# Designing a minibinder for the HrcA C-terminal domain

The target is the heat-inducible transcription repressor HrcA C-terminal domain-containing protein from Candidatus Terrybacteria.

Target sequence: MALDVRRSAILETLVRAYLHDGAPLSSQFIAGRMPFPVSSATVRNEMAVLEKEGYLVQPHVSAGRIPTAEALRIVVHRMREQRSLAHAIPHREAPHREVADNGALARRLAYEVHAAAFIASGAQEVFAGFEFVLASPELRDGEALADFAQLLNTAAFWRERLMAALTDPLLVFIADENPIFPTAHFSVVAARLGSGALAALVGPLRMRYDLAISSLDHFVTA

Starting binder: HSSEESLEELAEKLRELLERFEEKAKNSDSDDFRELLAEFFEEFFEIKQEAARIGEKGGSSGEELQEAFSESFKEFIELVKEYVKKNQ

All structures and binding effects here are computational predictions, and none comes from experiment.

## Helices 2 and 3 of the binder

What does F76L do in the binder's helix 3, where F76 makes no lasting contact with the target? Predicted binding is unchanged, so the starting design remains the incumbent, the best so far. The variant cannot be placed reliably on the target, leaving its contacts unknown.

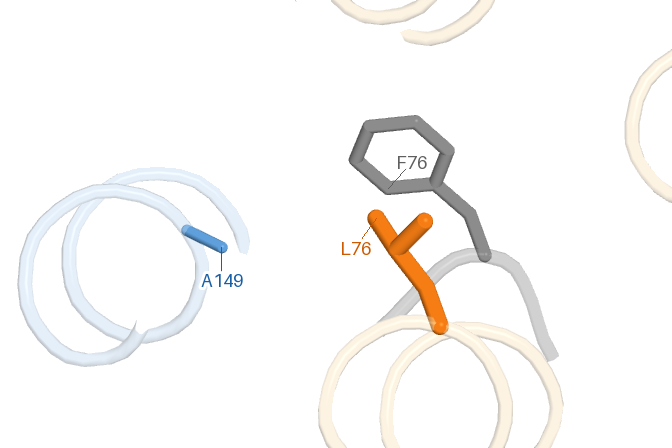
F76L is shown near target A149, with the old side chain gray, the new one orange and target residues blue. These views use one predicted model apiece and draw its polar contacts as dashes; the text follows the consensus of the predictions, so the two can differ.

How do A38D, F41W, Q49F and K74Y fare together? Binder A38 rests on target E131, and F41 on F130, L134, F148, A149 and L152. Q49 hydrogen-bonds to the target's E125 backbone, while K74 grazes N153. Predicted affinity stays about level, and nothing is adopted. With the binding mode uncertain, this is weak evidence that any of these changes is harmless.

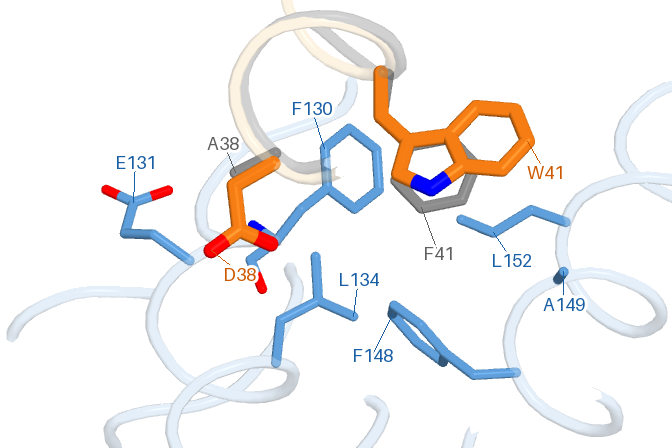
F41W and A38D are overlaid on the incumbent's pose near target F130, E131 and L152.

What about R34K, K48I, Q49E and F73M? Binder R34 brushes target L134 and R140, K48 and Q49 adjoin E125, and F73 lies against L152 and N153. Predicted affinity decreases, and the variant is dropped. No dependable pose emerges, though a glutamate at 49 might repel target E125.

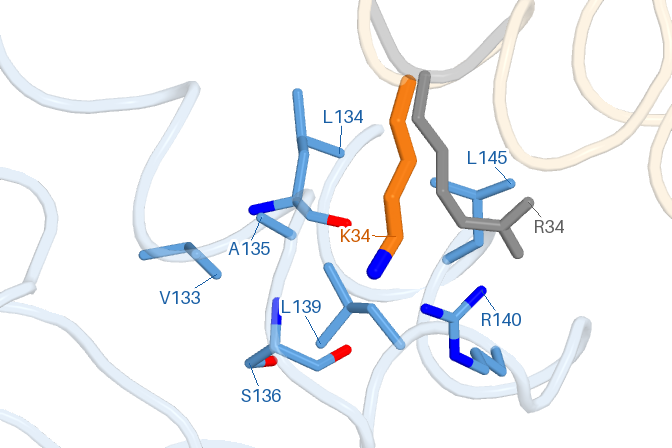
R34K is overlaid on the incumbent's pose near target L134, L139 and R140.

What happens with R34M, E42R and Q49E, given that binder R34 skims target R140, E42 sits near the like-charged E131, and Q49 bonds to E125? Predicted binding is reduced, so the incumbent stands. Placement is again uncertain. This variant shares Q49E with the previous one, but neither isolates it.

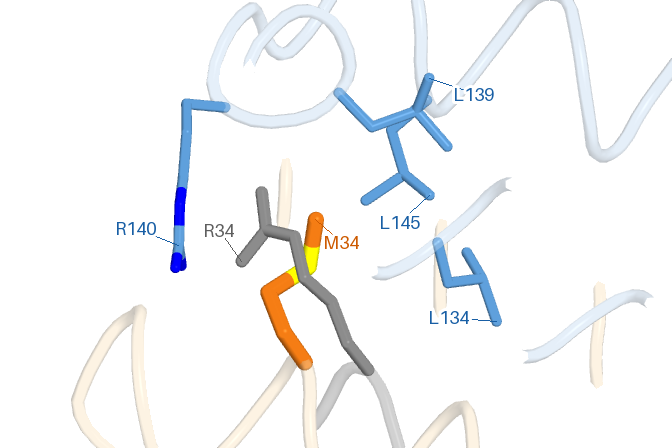
R34M is shown with target L134, L139 and R140.

## The surface around target L134

What does L37M do, where the binder's leucine contacts target L134 and L145? Predicted affinity increases sharply, and this variant becomes the incumbent. M37 keeps both contacts and reaches target A149, while binder R34 settles against L145. Methionine's longer, flexible chain probably fits this hydrophobic patch better.

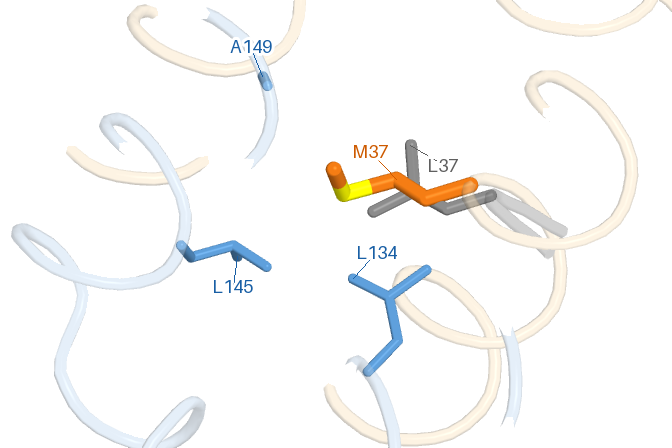
L37M is shown with target L134, L145 and A149.

How do R34D, A38S, F41E and Q49K compare? Binder R34 now hydrogen-bonds to the target's L139 backbone, A38 meets E131, F41 fills the patch around F130, and Q49 only skims Q124 to V126. Predicted binding is greatly reduced, and the changes are discarded. There is no trustworthy pose, but burying a charge at 41 is a plausible cause.

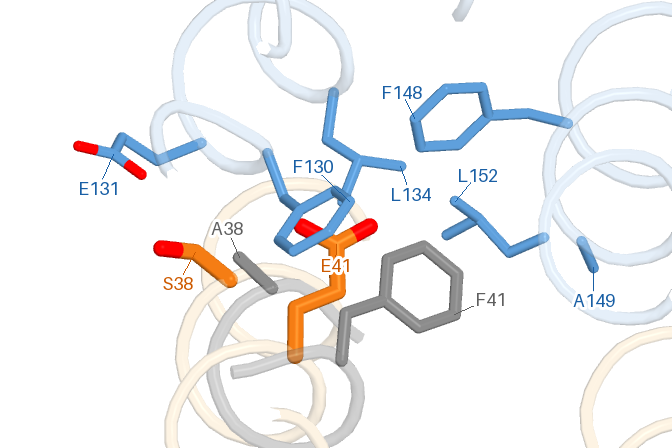
F41E and A38S are overlaid on the incumbent's pose near target F130, E131 and L134.

And R34K, A38G and A52R, at binder positions touching target L139, E131 and, faintly, A123, respectively? The incumbent stays, as predicted affinity decreases steeply. The variant has no reliable placement. Glycine may loosen the helix and lysine may miss arginine's backbone bond, but the effects cannot be separated.

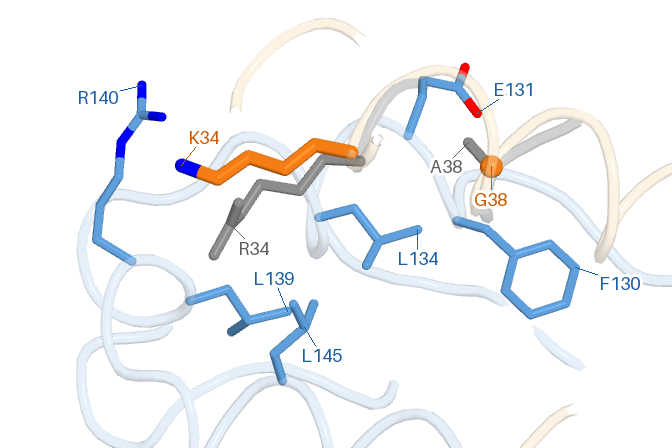
R34K and A38G are overlaid on the incumbent's pose near target E131, L139 and R140.

## From target A123 to A155

What follows from R53M, I77F and V84I? Binder R53 has no steady partner, I77 touches target A149 and Q150, and V84 touches G142. Predicted binding is improved, and all three changes carry forward. M53 meets target A123 and Q124, F77 adds A146, and I84 adds L145 and A146. The broader nonpolar coverage seems to outweigh a lost salt bridge between binder D31 and target R140, though no single change can claim the credit.

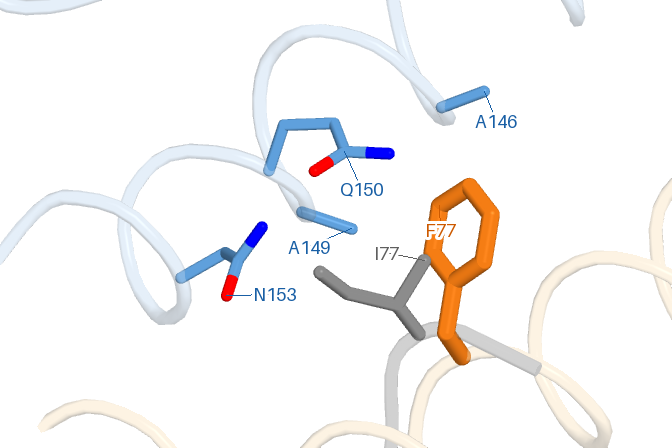
I77F is shown with target A146, A149 and Q150.

What do F45W, F77H and Q88S bring? Binder F45 nestles among target F118, F127, F130, L152 and A155, F77 covers A146, A149 and Q150, and Q88 has no lasting contact. Predicted affinity decreases markedly, and the variant is set aside. W45 loses target F118 and L152, and H77 retains only Q150. Tryptophan may be too bulky here, and histidine too polar for the two alanines.

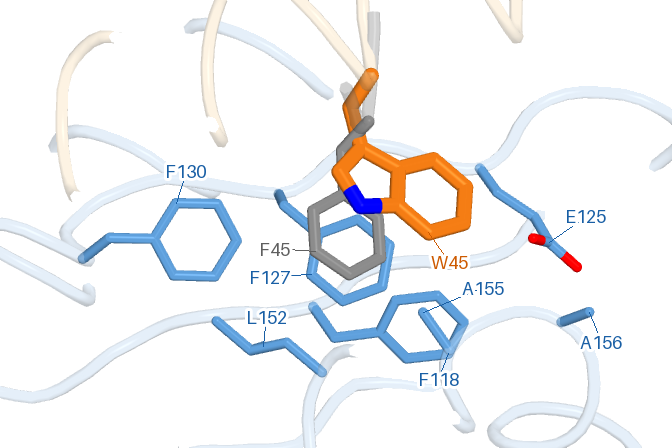
F45W is shown with target F118, F127, F130 and L152.

What does F41L do alone, replacing a binder ring that touches target F130, F148, A149, L151 and L152? Predicted binding is reduced, so F41 stays. Leucine reaches only F130 and L152, and binder F40 and F44 also lose contact with L152. The smaller side chain probably underfills the patch in this setting.

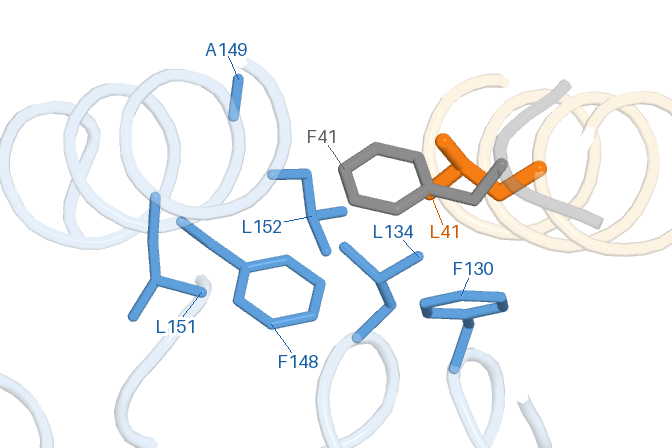
F41L is shown with target F130, F148 and L152.

How does Q49N fare, where the binder's glutamine leans on target E125? Predicted affinity is essentially the same, and Q49 is retained. N49 hydrogen-bonds to the target's E125 backbone, and binder A38 picks up F130, without evident benefit. Either amide seems to suit this strand.

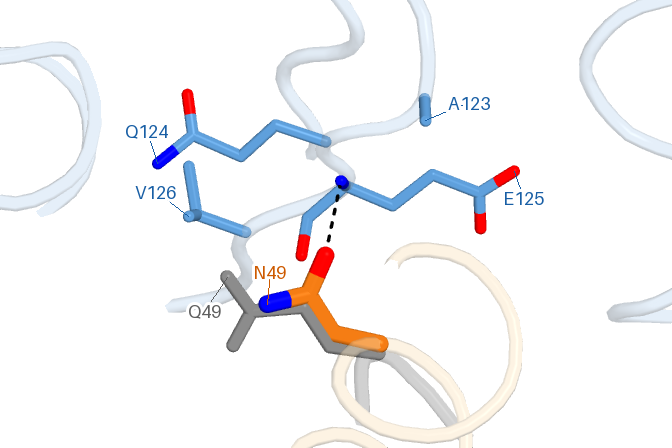
Q49N is shown with target Q124, E125 and V126.

## Around target F130, L145 and L152

What about A38L, F44V and F73Y, where binder A38 meets target E131, F44 meets L152, and F73 spans Q150, L152 and N153? A large decrease in predicted affinity leaves the incumbent in place. The pose is unresolved, but leucine might crowd position 38, and valine might fall short of target L152.

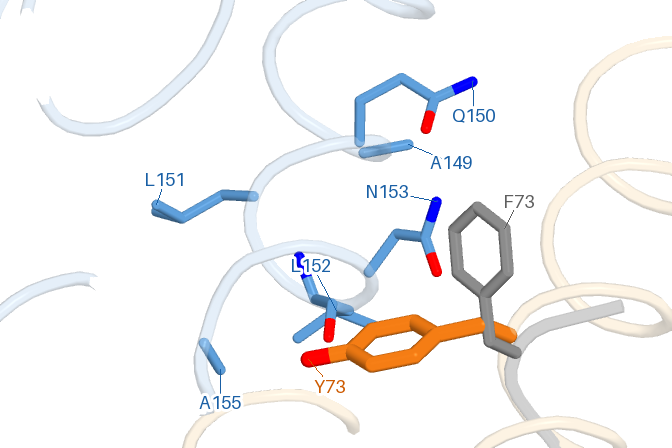
F73Y is overlaid on the incumbent's pose near target Q150, L152 and N153.

What does M37I do to a binder residue lying against target L134 and L145? Predicted affinity decreases, and methionine is kept. I37 loses target L145, and a restored salt bridge from binder D31 to target R140 does not compensate. Since methionine also outperforms leucine, an unbranched chain appears to fit best.

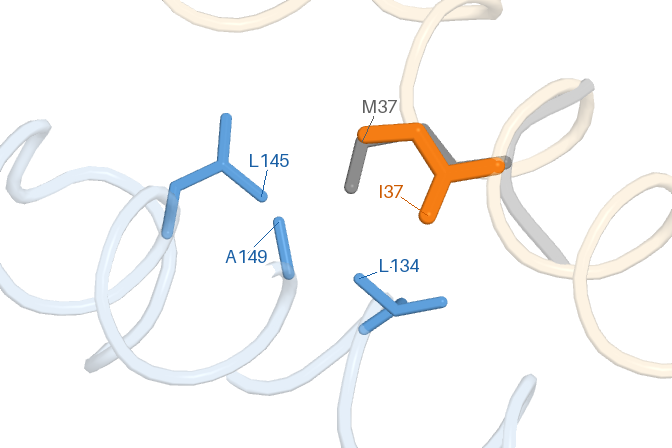
M37I is shown with target L134, L145 and A149.

How do R34Y, F41Y and Y83M perform? Binder R34 touches target L134 near R140, F41 occupies the patch between F130 and L152, and Y83 rests on L145. Predicted binding is strongly reduced, and none is kept. Without a credible pose, the cost of burying a hydroxyl at 41 is only one possible explanation.

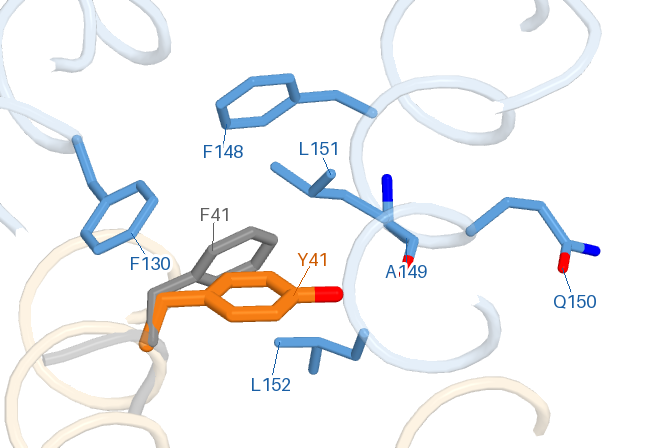
F41Y is overlaid on the incumbent's pose near target F130, F148 and L152.

What comes of F40Y, F45E and K48R? Binder F40 touches target L152, F45 sits against F118, F127 and F130, and K48 forms a salt bridge with E125. Predicted affinity decreases a great deal, so the incumbent holds. The binding mode is unclear, although a carboxylate at 45 would probably suit its aromatic neighbors poorly.

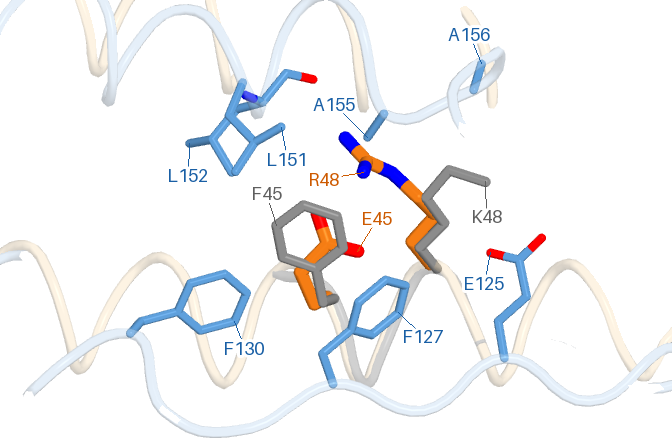
F45E and K48R are overlaid on the incumbent's pose near target E125, F127 and F130.

## Along target E125 to E131

What happens when F41L comes with E42Q, E46D and A68V? Binder F41 spans target F130 to L152, E42 just grazes F130, and E46 and A68 lack steady contacts. Predicted binding is improved, and the incumbent takes on all four changes. L41 again reaches only target F130 and L152, but Q42 presses on F130 and hydrogen-bonds to the F127 backbone. Because F41L alone is unfavorable, the gain probably depends on its companions. E42Q is the likeliest source, as it also removes a negative charge near target E131, but it is not tested alone.

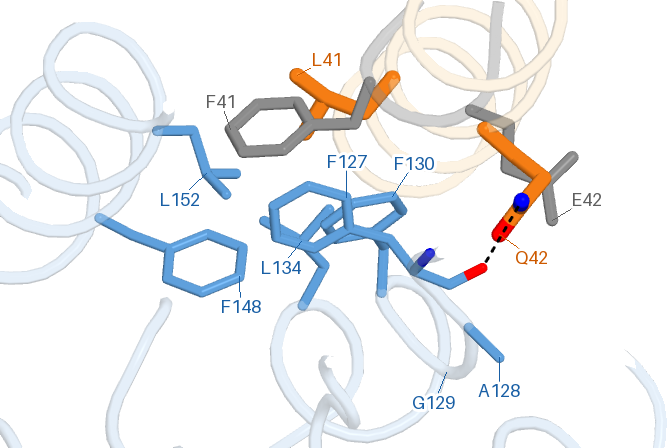
F41L and E42Q are shown with target F127, F130 and L152.

And Q49N, E50D and N87H? Binder Q49 touches target Q124 and bonds to the E125 backbone, whereas E50 and N87 have no steady partners. Predicted binding is about unchanged, as is the choice of incumbent. N49 preserves the backbone bond, and D50 and H87 make no lasting contacts, which may explain the similar result.

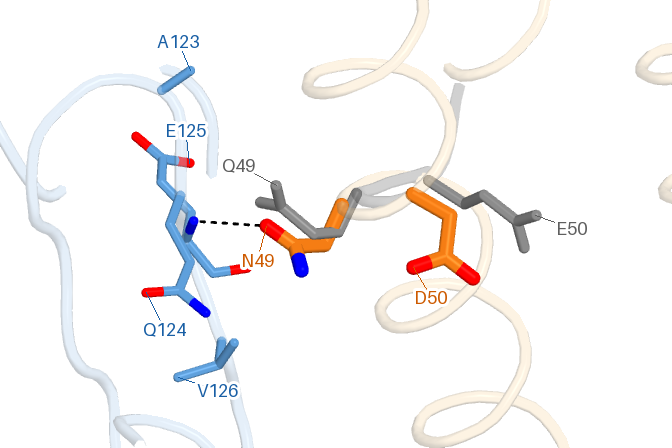
Q49N and E50D are shown with target Q124, E125 and V126.

What does A38D do alone, where the binder's alanine sits against target F130 and E131? Predicted affinity decreases drastically, and alanine stays. No convincing pose is found, but aspartate would likely crowd F130 and repel E131. Its earlier, neutral showing comes with other changes and against a less favorable incumbent, so the two results are not directly comparable.

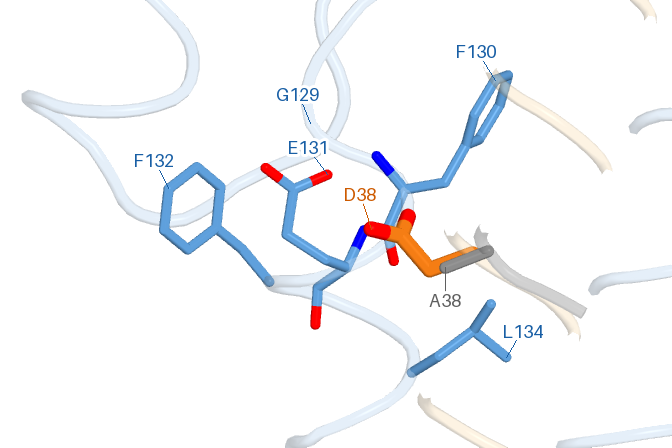
A38D is overlaid on the incumbent's pose near target F130, E131 and L134.

## What the target wants from a binder

The best design carries L37M, F41L, E42Q, E46D, R53M, A68V, I77F and V84I. Its predicted binding is greatly improved over the start, and its interface is modelled with confidence.

Final binder: HSSEESLEELAEKLRELLERFEEKAKNSDSDDFRELMAEFLQEFFDIKQEAAMIGEKGGSSGEELQEVFSESFKEFFELVKEYIKKNQ

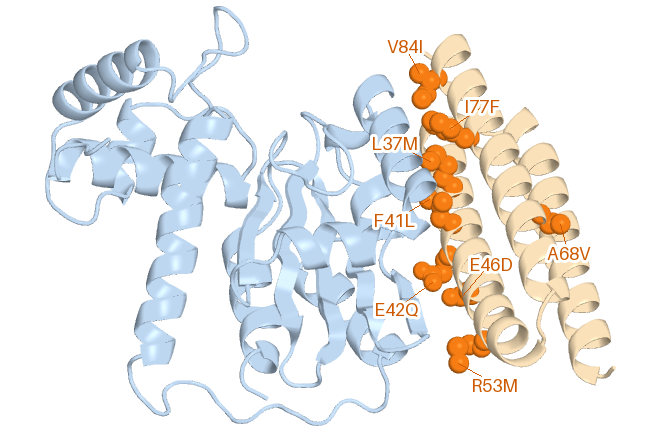
The final complex shows the target in pale blue, the binder in pale orange and side chains that differ from the start as orange spheres.

The predictions favor a hydrophobic core on binder helix 2: methionine at 37 against target L134 and L145, a small alanine at 38, and phenylalanine at 45 against F127, F130 and L152. Position 41 suits phenylalanine, or leucine when accompanied by Q42, D46 and V68.

Around this core, they favor backbone hydrogen bonds, from binder R34 to target L139, Q42 to F127, and either glutamine or asparagine at 49 to E125. Binder M53 extends the nonpolar contact to target A123, while F73, F77, Y83 and I84 cover the target's surface from G142 to N153. These preferences rest mostly on combined changes.

The clearest things to avoid are aspartate at 38 and a branched residue at 37. Variants with glutamate at 41, 45 or 49, tyrosine at 41, tryptophan at 45 or histidine at 77 also have lower predicted affinity, although none of those changes is tested alone.